# Designing a nanobody against a CARD domain-containing protein

Our target is a CARD domain-containing protein from Plectus sambesii, possibly a single domain of it: MDELKQKAIRHHYADLVDSINSLRVMDYLANLLSSEEMDSIRKSQLTPQDRTRELIAILFRKNEQLRPFERFIIALEETDINHRAMAKAILKTYVCVLLVRQKTL

Our starting nanobody, numbered sequentially along its chain: EVQLVESGGGLVQPGGSLRLSCAASGFTFSSYSMSWVRQAPGKGLEWIGRILPDGLTAYNPSLQSLVTISRDNSKNTLYLQMNSLRAEDTATYYCARYDELELEYDYWGQGTTVTVSS

Here is the predicted structure of the unmutated complex.
């Protein structure tokens, strides 16, 4: 995943870990995640918070050509209203980070 | 003015296939993400999937094996291919334009009705 897209997600990391249902969000990511990656998140001994940390770590390691950020935003939007609010916040942060980068270059 | 016009609905037998079209006008179609959404009689809206300007697709996981979304930017047309249709696929099917700024669907077509019945 691109560094500026990762930065936008990291800005919301605490809220993501506390608030999202990573199992429901992961169902929308079936075209991106391997069976092994999905199984690692589904392990019964993981806390909901640890599942979210694992999901984000997997997304960060994905090749940018697979569009992991855009797929994650869509997955959040389509899960429910509360996850949609998180998607809006992350995307607004990314636009802000992108605009700052353009000014400093 | 932005317009979206769905077509290709009708009566189809169980196990059949159908291709729906959405003709877009009044905006730069190639710059927008587009979605298909359906509503079965007496039920809420069900998101089918989204296609990005570059053709990348995301699907409702419950429908992923049954549907394919595509676009032809040269014809300003969005498509939905449906296969192995069942009675539960009876619905009104809508195309919608995605607003990247508000993260909402801002324009909808009138819908096209698909009835799956023997």
């Amino acid at each position: 995943m691109d560094e500026l897209k990762q930065k936008a997600i990291r800005h919301h990391y605490a809220d993501l870990v506390d608030s999202i249902n990573s199992l429901r969000v992961m169902d929308y990511l079936a075209n991106l995640l391997s069976s092994e990656e999905m199984d690692s998140i589904r392990k019964s001994q993981l806390t909901p918070q640890d599942r979210t940390r694992e999901l984000i770590a997997i997304l960060f390691r994905k090749n940018e050509q697979l569009r992991p950020f855009e797929r994650f935003i869509i997955a959040l939007e389509e899960t429910d209203i509360n996850h949609r609010a998180m998607a809006k916040a992350i995307l607004k942060t990314y636009v802000c980070v992108l605009l700052v980068r353009q000014k400093t270059l | 003015e932005v317009q979206l016009v769905e077509s290709g609905g009708g009566l189809v037998q169980p196990g059949g296939s159908l291709r729906l079209s959405c003709a877009a006008s009044g905006f730069t179609f190639s710059s927008y993400s587009m979605s298909w959404v359906r509503q079965a009689p007496g039920k809420g809206l069900e998101w089918i999937g989204r296609i990005l300007p570059d053709g990348l697709t995301a699907y409702n996981p419950s429908l992923q094996s049954l549907v394919t979304i595509s676009r032809d930017n040269s014809k300003n047309t969005l498509y939905l291919q449906m296969n192995s249709l069942r009675a539960e696929d009876t619905a009104t099917y809508y195309c919608a334009r995605y607003d990247e700024l508000e993260l909402e669907y801002d324009y909808w077509g009138q819908g096209t009705t698909v009835t799956v019945s023997s």

Every structure and binding effect here is computed, not measured, and may be mistaken.

## The patch around target Ile74 and the CDR3 contacts

We begin with two changes to the binder: valine in place of Ala58, which rests on target Ile74, and methionine in place of Glu100, which grazes target Leu91. The pair is predicted to strengthen binding and becomes our working design. Val58 reaches target Tyr28, Arg71 and Ile74, and binder Leu52 now meets target Arg67. Met100 finds no lasting partner, so better packing by valine is plausible, though we cannot separate the two changes.

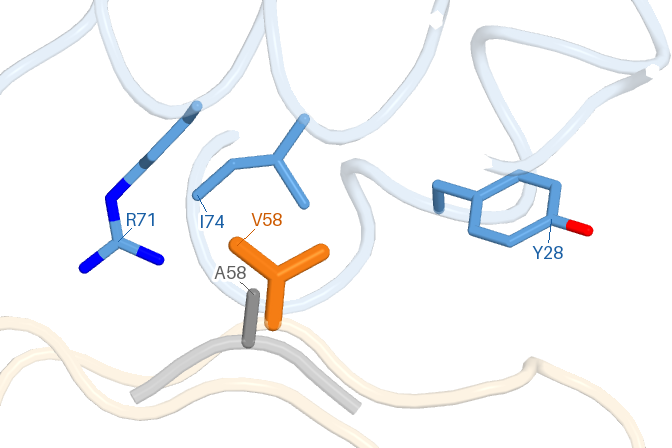
Valine in place of Ala58 beside target Tyr28, Arg71 and Ile74, with the old side chain gray, the new one orange and target residues blue. Dashes in these pictures mark polar contacts in a single prediction; the discussion ignores those that don't recur across predictions.

Now take isoleucine in place of Val58, against those same target residues. This is predicted to weaken binding, so valine stays. Ile58 loses target Tyr28, while binder Leu52 leaves target Arg67 and binder Thr57 loses its backbone hydrogen bond to target Arg71. The extra carbon may nudge the loop out of position.

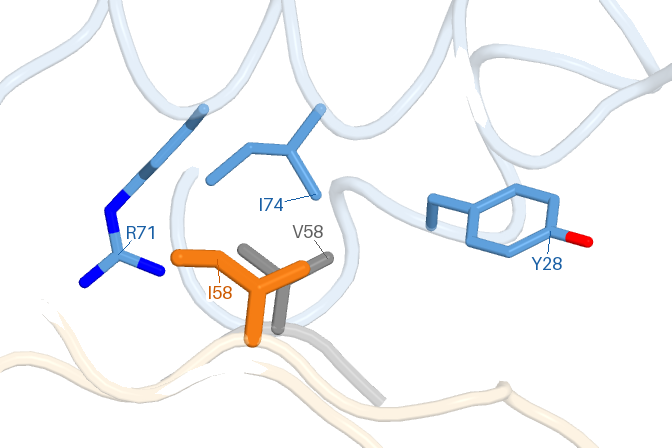
Isoleucine in place of Val58, with target Tyr28, Arg71 and Ile74.

Our next candidate has methionine in place of Leu52, lysine in place of Leu103 and glutamine in place of Glu104. Leu52 touches target Arg67 and Glu70, Leu103 lies against target Lys88 and Leu91, and Glu104 forms a salt bridge with that lysine. Binding is predicted to diminish sharply. The salt bridge disappears, Met52 trades target Arg67 for Ile74, and Lys103 keeps leucine's contacts. Adding positive charge beside target Lys88 while removing its partner could explain the loss.

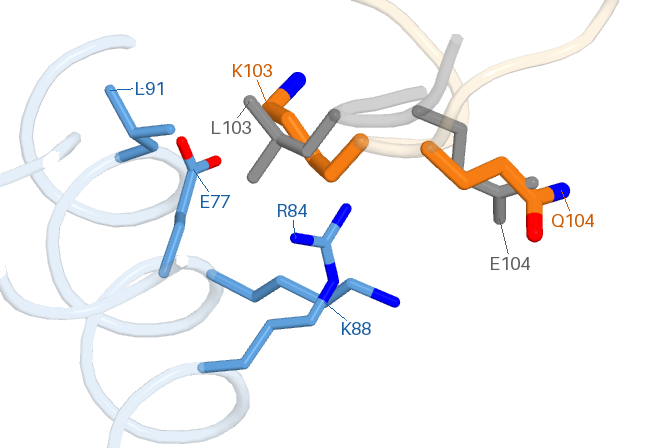
Lysine in place of Leu103 and glutamine in place of Glu104, near target Arg84, Lys88 and Leu91.

Consider alanine in place of Val58, glutamate in place of Met100 and aspartate in place of Tyr105. Val58 covers the patch around target Ile74, Met100 has no regular partner, and Tyr105 brushes target Glu78. The combination is predicted to destabilize the complex greatly, and no reliable pose emerges. This is simply the starting sequence with Asp105, so that background seems to tolerate the extra acid poorly.

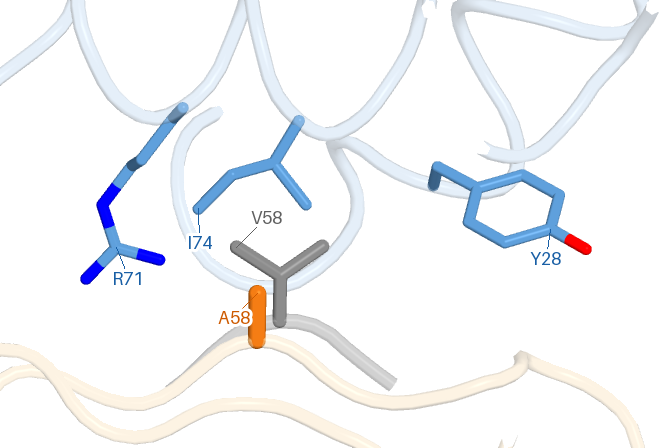
Alanine in place of Val58, with target Tyr28, Arg71 and Ile74.

What about phenylalanine in place of both Tyr59 and Tyr98? Tyr59 skims target Tyr28, while Tyr98 leans on target Glu77 and hydrogen-bonds to it. These changes are predicted to weaken binding severely. Phe59 remains peripheral, and Phe98 keeps the packing but has no hydroxyl to offer. The missing hydrogen bond is the likelier cause, although neither change is tested alone.

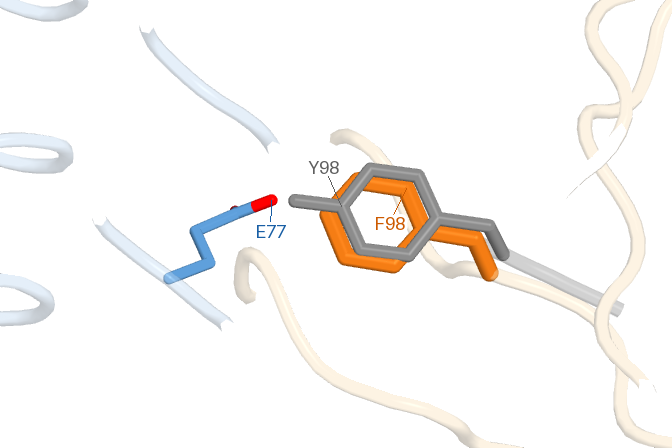
Phenylalanine in place of Tyr98, beside target Glu77.

## The flanks at target Arg67 and Lys88

Next come tyrosine in place of Asp54, which forms a salt bridge with target Arg67, and tryptophan in place of Leu103, which touches target Lys88 and Leu91 and makes a backbone hydrogen bond to target Arg84. Predicted binding hardly moves, and we keep neither. Tyr54 lies against the arginine, while Trp103 shifts to target Leu91, Lys92 and Val95. New packing may roughly repay the lost polar contacts.

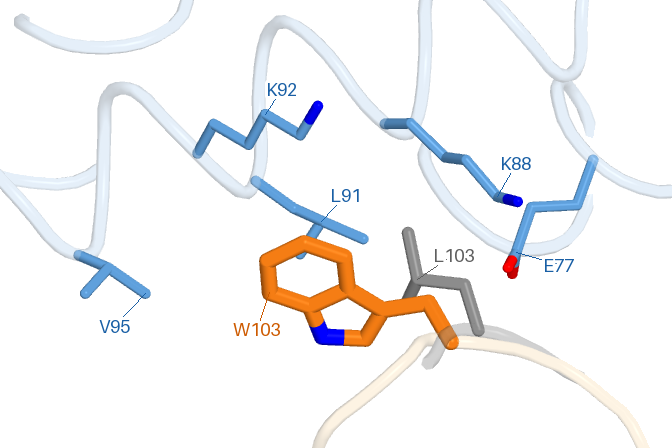
Tryptophan in place of Leu103, with target Lys88, Leu91, Lys92 and Val95.

Here we have arginine in place of Leu52, which sits against target Arg67 and Glu70, and valine in place of Tyr105, at the edge of target Glu78. We get a large predicted destabilization, with no trustworthy pose to inspect. Arginine might crowd or repel target Arg67, but valine could also contribute.

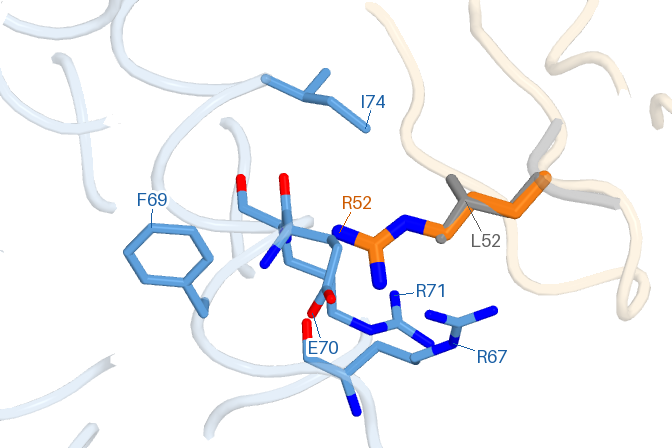
Arginine in place of Leu52, overlaid on the earlier design's pose, near target Arg67, Glu70 and Ile74.

Now consider glycine in place of Tyr59, whose contact with target Tyr28 is marginal. Binding is predicted to stay about level, and tyrosine remains. Glycine skims the same residue, suggesting that the ring adds little to the interface.

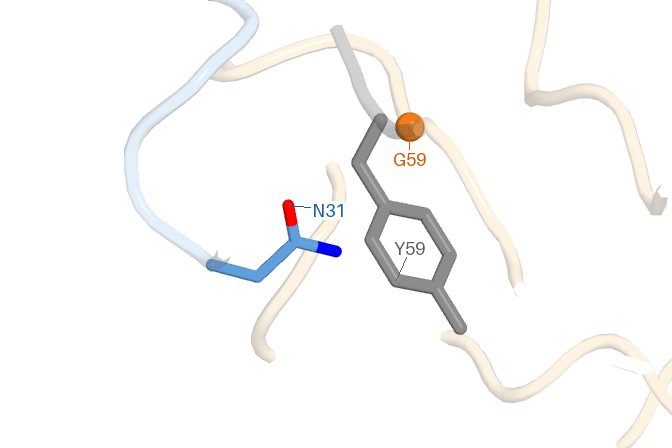
Glycine in place of Tyr59, near target Asn31.

The next candidate puts aspartate in place of Leu56, which nestles against target Leu66, Arg67 and Arg71. This single change is predicted to diminish binding greatly, and the binder cannot be placed with confidence. Nearby arginines might seem to invite an acid, but their long hydrocarbon stems, together with the target's leucine, probably make a surface that prefers a nonpolar partner.

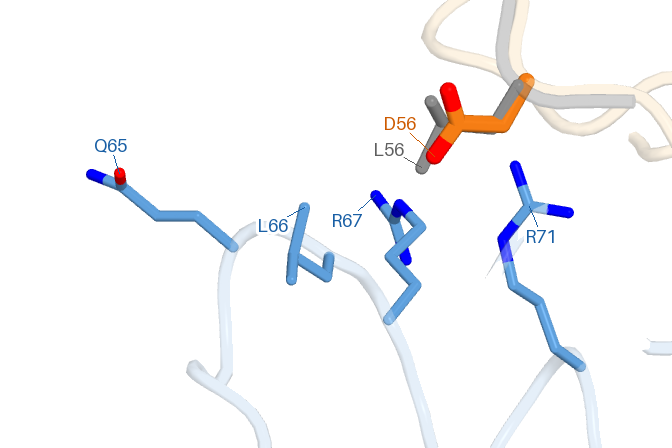
Aspartate in place of Leu56, with target Gln65, Leu66, Arg67 and Arg71.

Suppose we have tyrosine in place of Val58, on the patch around target Ile74, and glutamate in place of Leu103, beside target Lys88 and Leu91. Together they are predicted to weaken binding substantially, leaving the arrangement uncertain. Tyrosine may be too bulky where even isoleucine fares worse than valine, and glutamate may sacrifice hydrophobic packing.

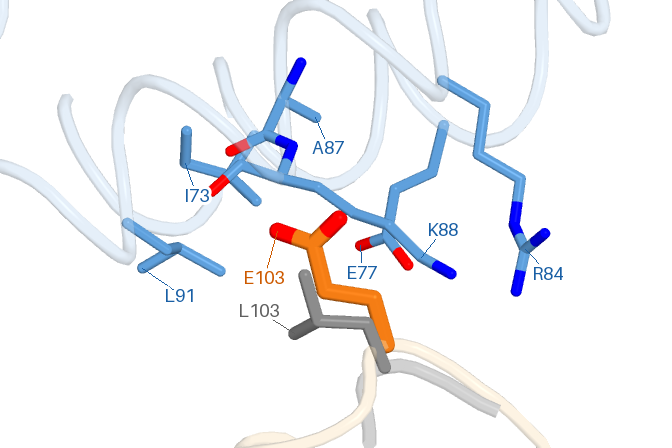
Glutamate in place of Leu103, overlaid on the earlier design's pose, near target Arg84, Lys88 and Leu91.

Then comes glutamine in place of Asp54, the salt-bridge partner of target Arg67. The change is predicted to boost binding and joins the working design. Gln54 only brushes the arginine, while binder Thr57 switches its hydrogen bonding from target Arg71 to Asn31. An exposed salt bridge can be worth little because water competes for both charges, and the loop may settle better with this neutral side chain.

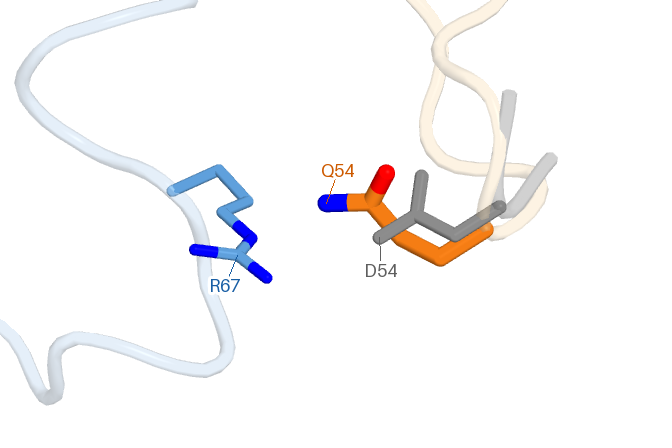
Glutamine in place of Asp54, beside target Arg67.

## The loop at target Asn31 and the helix around target Ala87

We turn to proline in place of Thr57, which hydrogen-bonds to target Asn31 through both backbone and side chain. The predicted stability of the complex is essentially unchanged, so the working design stands. Proline keeps the backbone bond, suggesting that threonine's hydroxyl is dispensable.

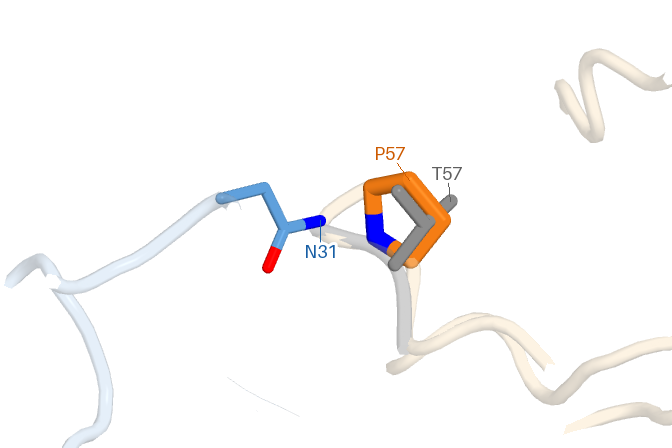
Proline in place of Thr57, beside target Asn31.

Now take tryptophan in place of Tyr59, which grazes target Tyr28 and Asn31, and valine in place of Leu103, which currently touches target Ala87, Lys88 and Leu91. This candidate is predicted to destabilize the complex markedly. Trp59 stays marginal, Val103 no longer reaches target Ala87, and binder Thr57 loses its side-chain bond to target Asn31. Valine may be too short, or tryptophan may disturb its own loop.

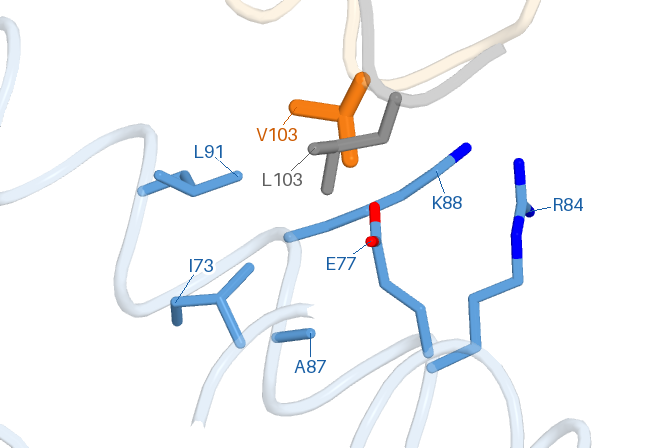
Valine in place of Leu103, with target Ala87, Lys88 and Leu91.

Another candidate combines proline in place of Thr57, methionine in place of Leu103 and aspartate in place of Tyr105. The old residues respectively bond to target Asn31, lie along the helix around target Lys88, and brush target Glu78. The set is predicted to stabilize the complex, and all three enter the working design.

Pro57 holds the backbone bond to target Asn31. Met103 touches target Glu77, Ala87 and Lys88 and keeps the backbone bond to target Arg84, while Asp105 has no persistent contact. Flexible methionine may fit this surface well, but we cannot credit it alone. Notice too that this background accommodates Asp105.

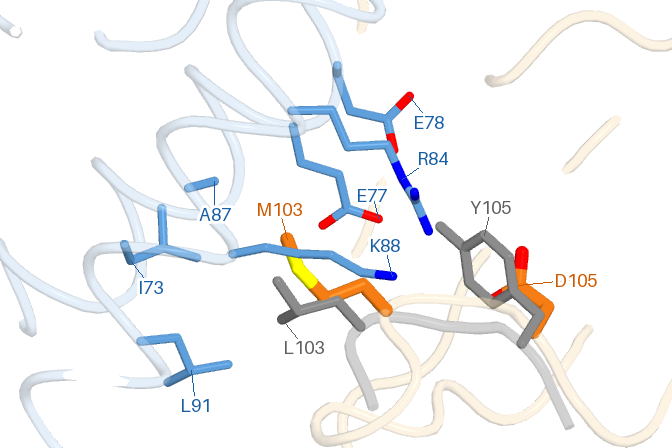
Methionine in place of Leu103 and aspartate in place of Tyr105, near target Glu77, Glu78, Ala87 and Lys88.

Next we have aspartate in place of Gln54, tyrosine in place of Leu56 and leucine in place of Met103. Gln54 now rests on target Arg67, Leu56 on target Leu66, Arg67 and Arg71, and Met103 on the surface just described. Binding is predicted to weaken, so none is kept. Yet the salt bridge returns, Tyr56 adds a hydrogen bond to the backbone of target Gln65, and Leu103 adds target Leu91. The contacts do not explain this result.

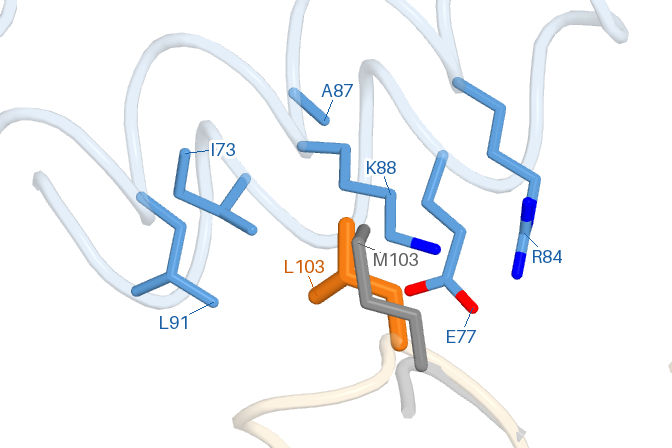
Leucine in place of Met103, with target Glu77, Ala87, Lys88 and Leu91.

And leucine in place of Pro57, whose backbone bonds to target Asn31? Predicted binding is much the same, and proline stays. The backbone of Leu57 bonds to target Arg71 instead, and binder Leu52 loses target Glu70. The loop may have alternative arrangements of similar worth.

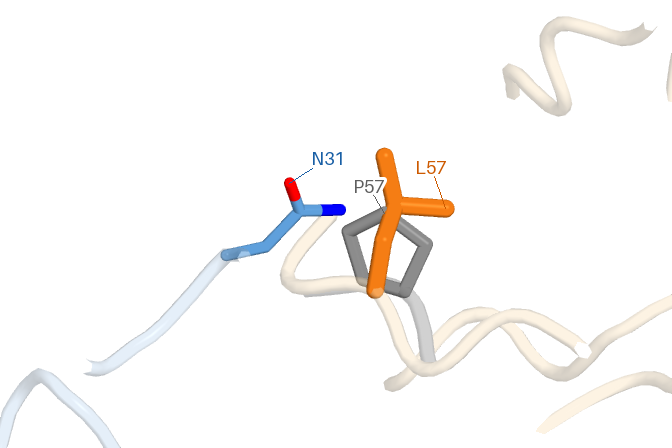
Leucine in place of Pro57, near target Asn31.

## The whole interface

The best design overall is: EVQLVESGGGLVQPGGSLRLSCAASGFTFSSYSMSWVRQAPGKGLEWIGRILPQGLPVYNPSLQSLVTISRDNSKNTLYLQMNSLRAEDTATYYCARYDMLEMEDDYWGQGTTVTVSS

It carries glutamine in place of Asp54, proline in place of Thr57, valine in place of Ala58, methionine in place of both Glu100 and Leu103, and aspartate in place of Tyr105. Together these are predicted to strengthen binding greatly over the start, with a confidently modelled interface.

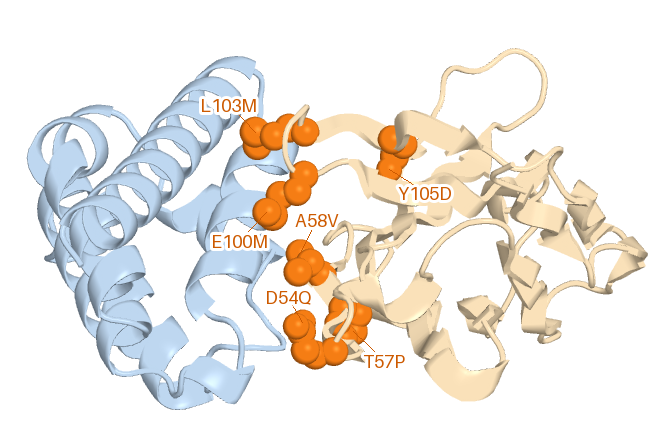
The final complex, with the target pale blue, the binder pale orange and side chains that differ from the start as orange spheres.

So what does this target want? The predictions favor a snug hydrophobic center, with binder Trp47 and Val58 on target Tyr28 and Ile74, binder Pro61 on target Asp27 and Tyr28, and binder Leu52 and Leu56 around target Arg67. Alongside it, binder Arg50 pairs with target Glu77 and Glu78, and binder Tyr98 offers its hydroxyl to target Glu77. Binder Trp47, Arg50 and Pro61 are never varied, so their case rests on contacts alone.

Elsewhere on the binder, the predictions favor glutamine over aspartate at 54 and a long nonpolar side chain at 103, while 57 accepts several residues that bond through the backbone. They argue against an acid at 56 and against outgrowing valine at 58. Less certainly, because those changes come in combinations, they also disfavor charge at 52 or 103, a shorter side chain at 103, and losing the hydroxyl at 98.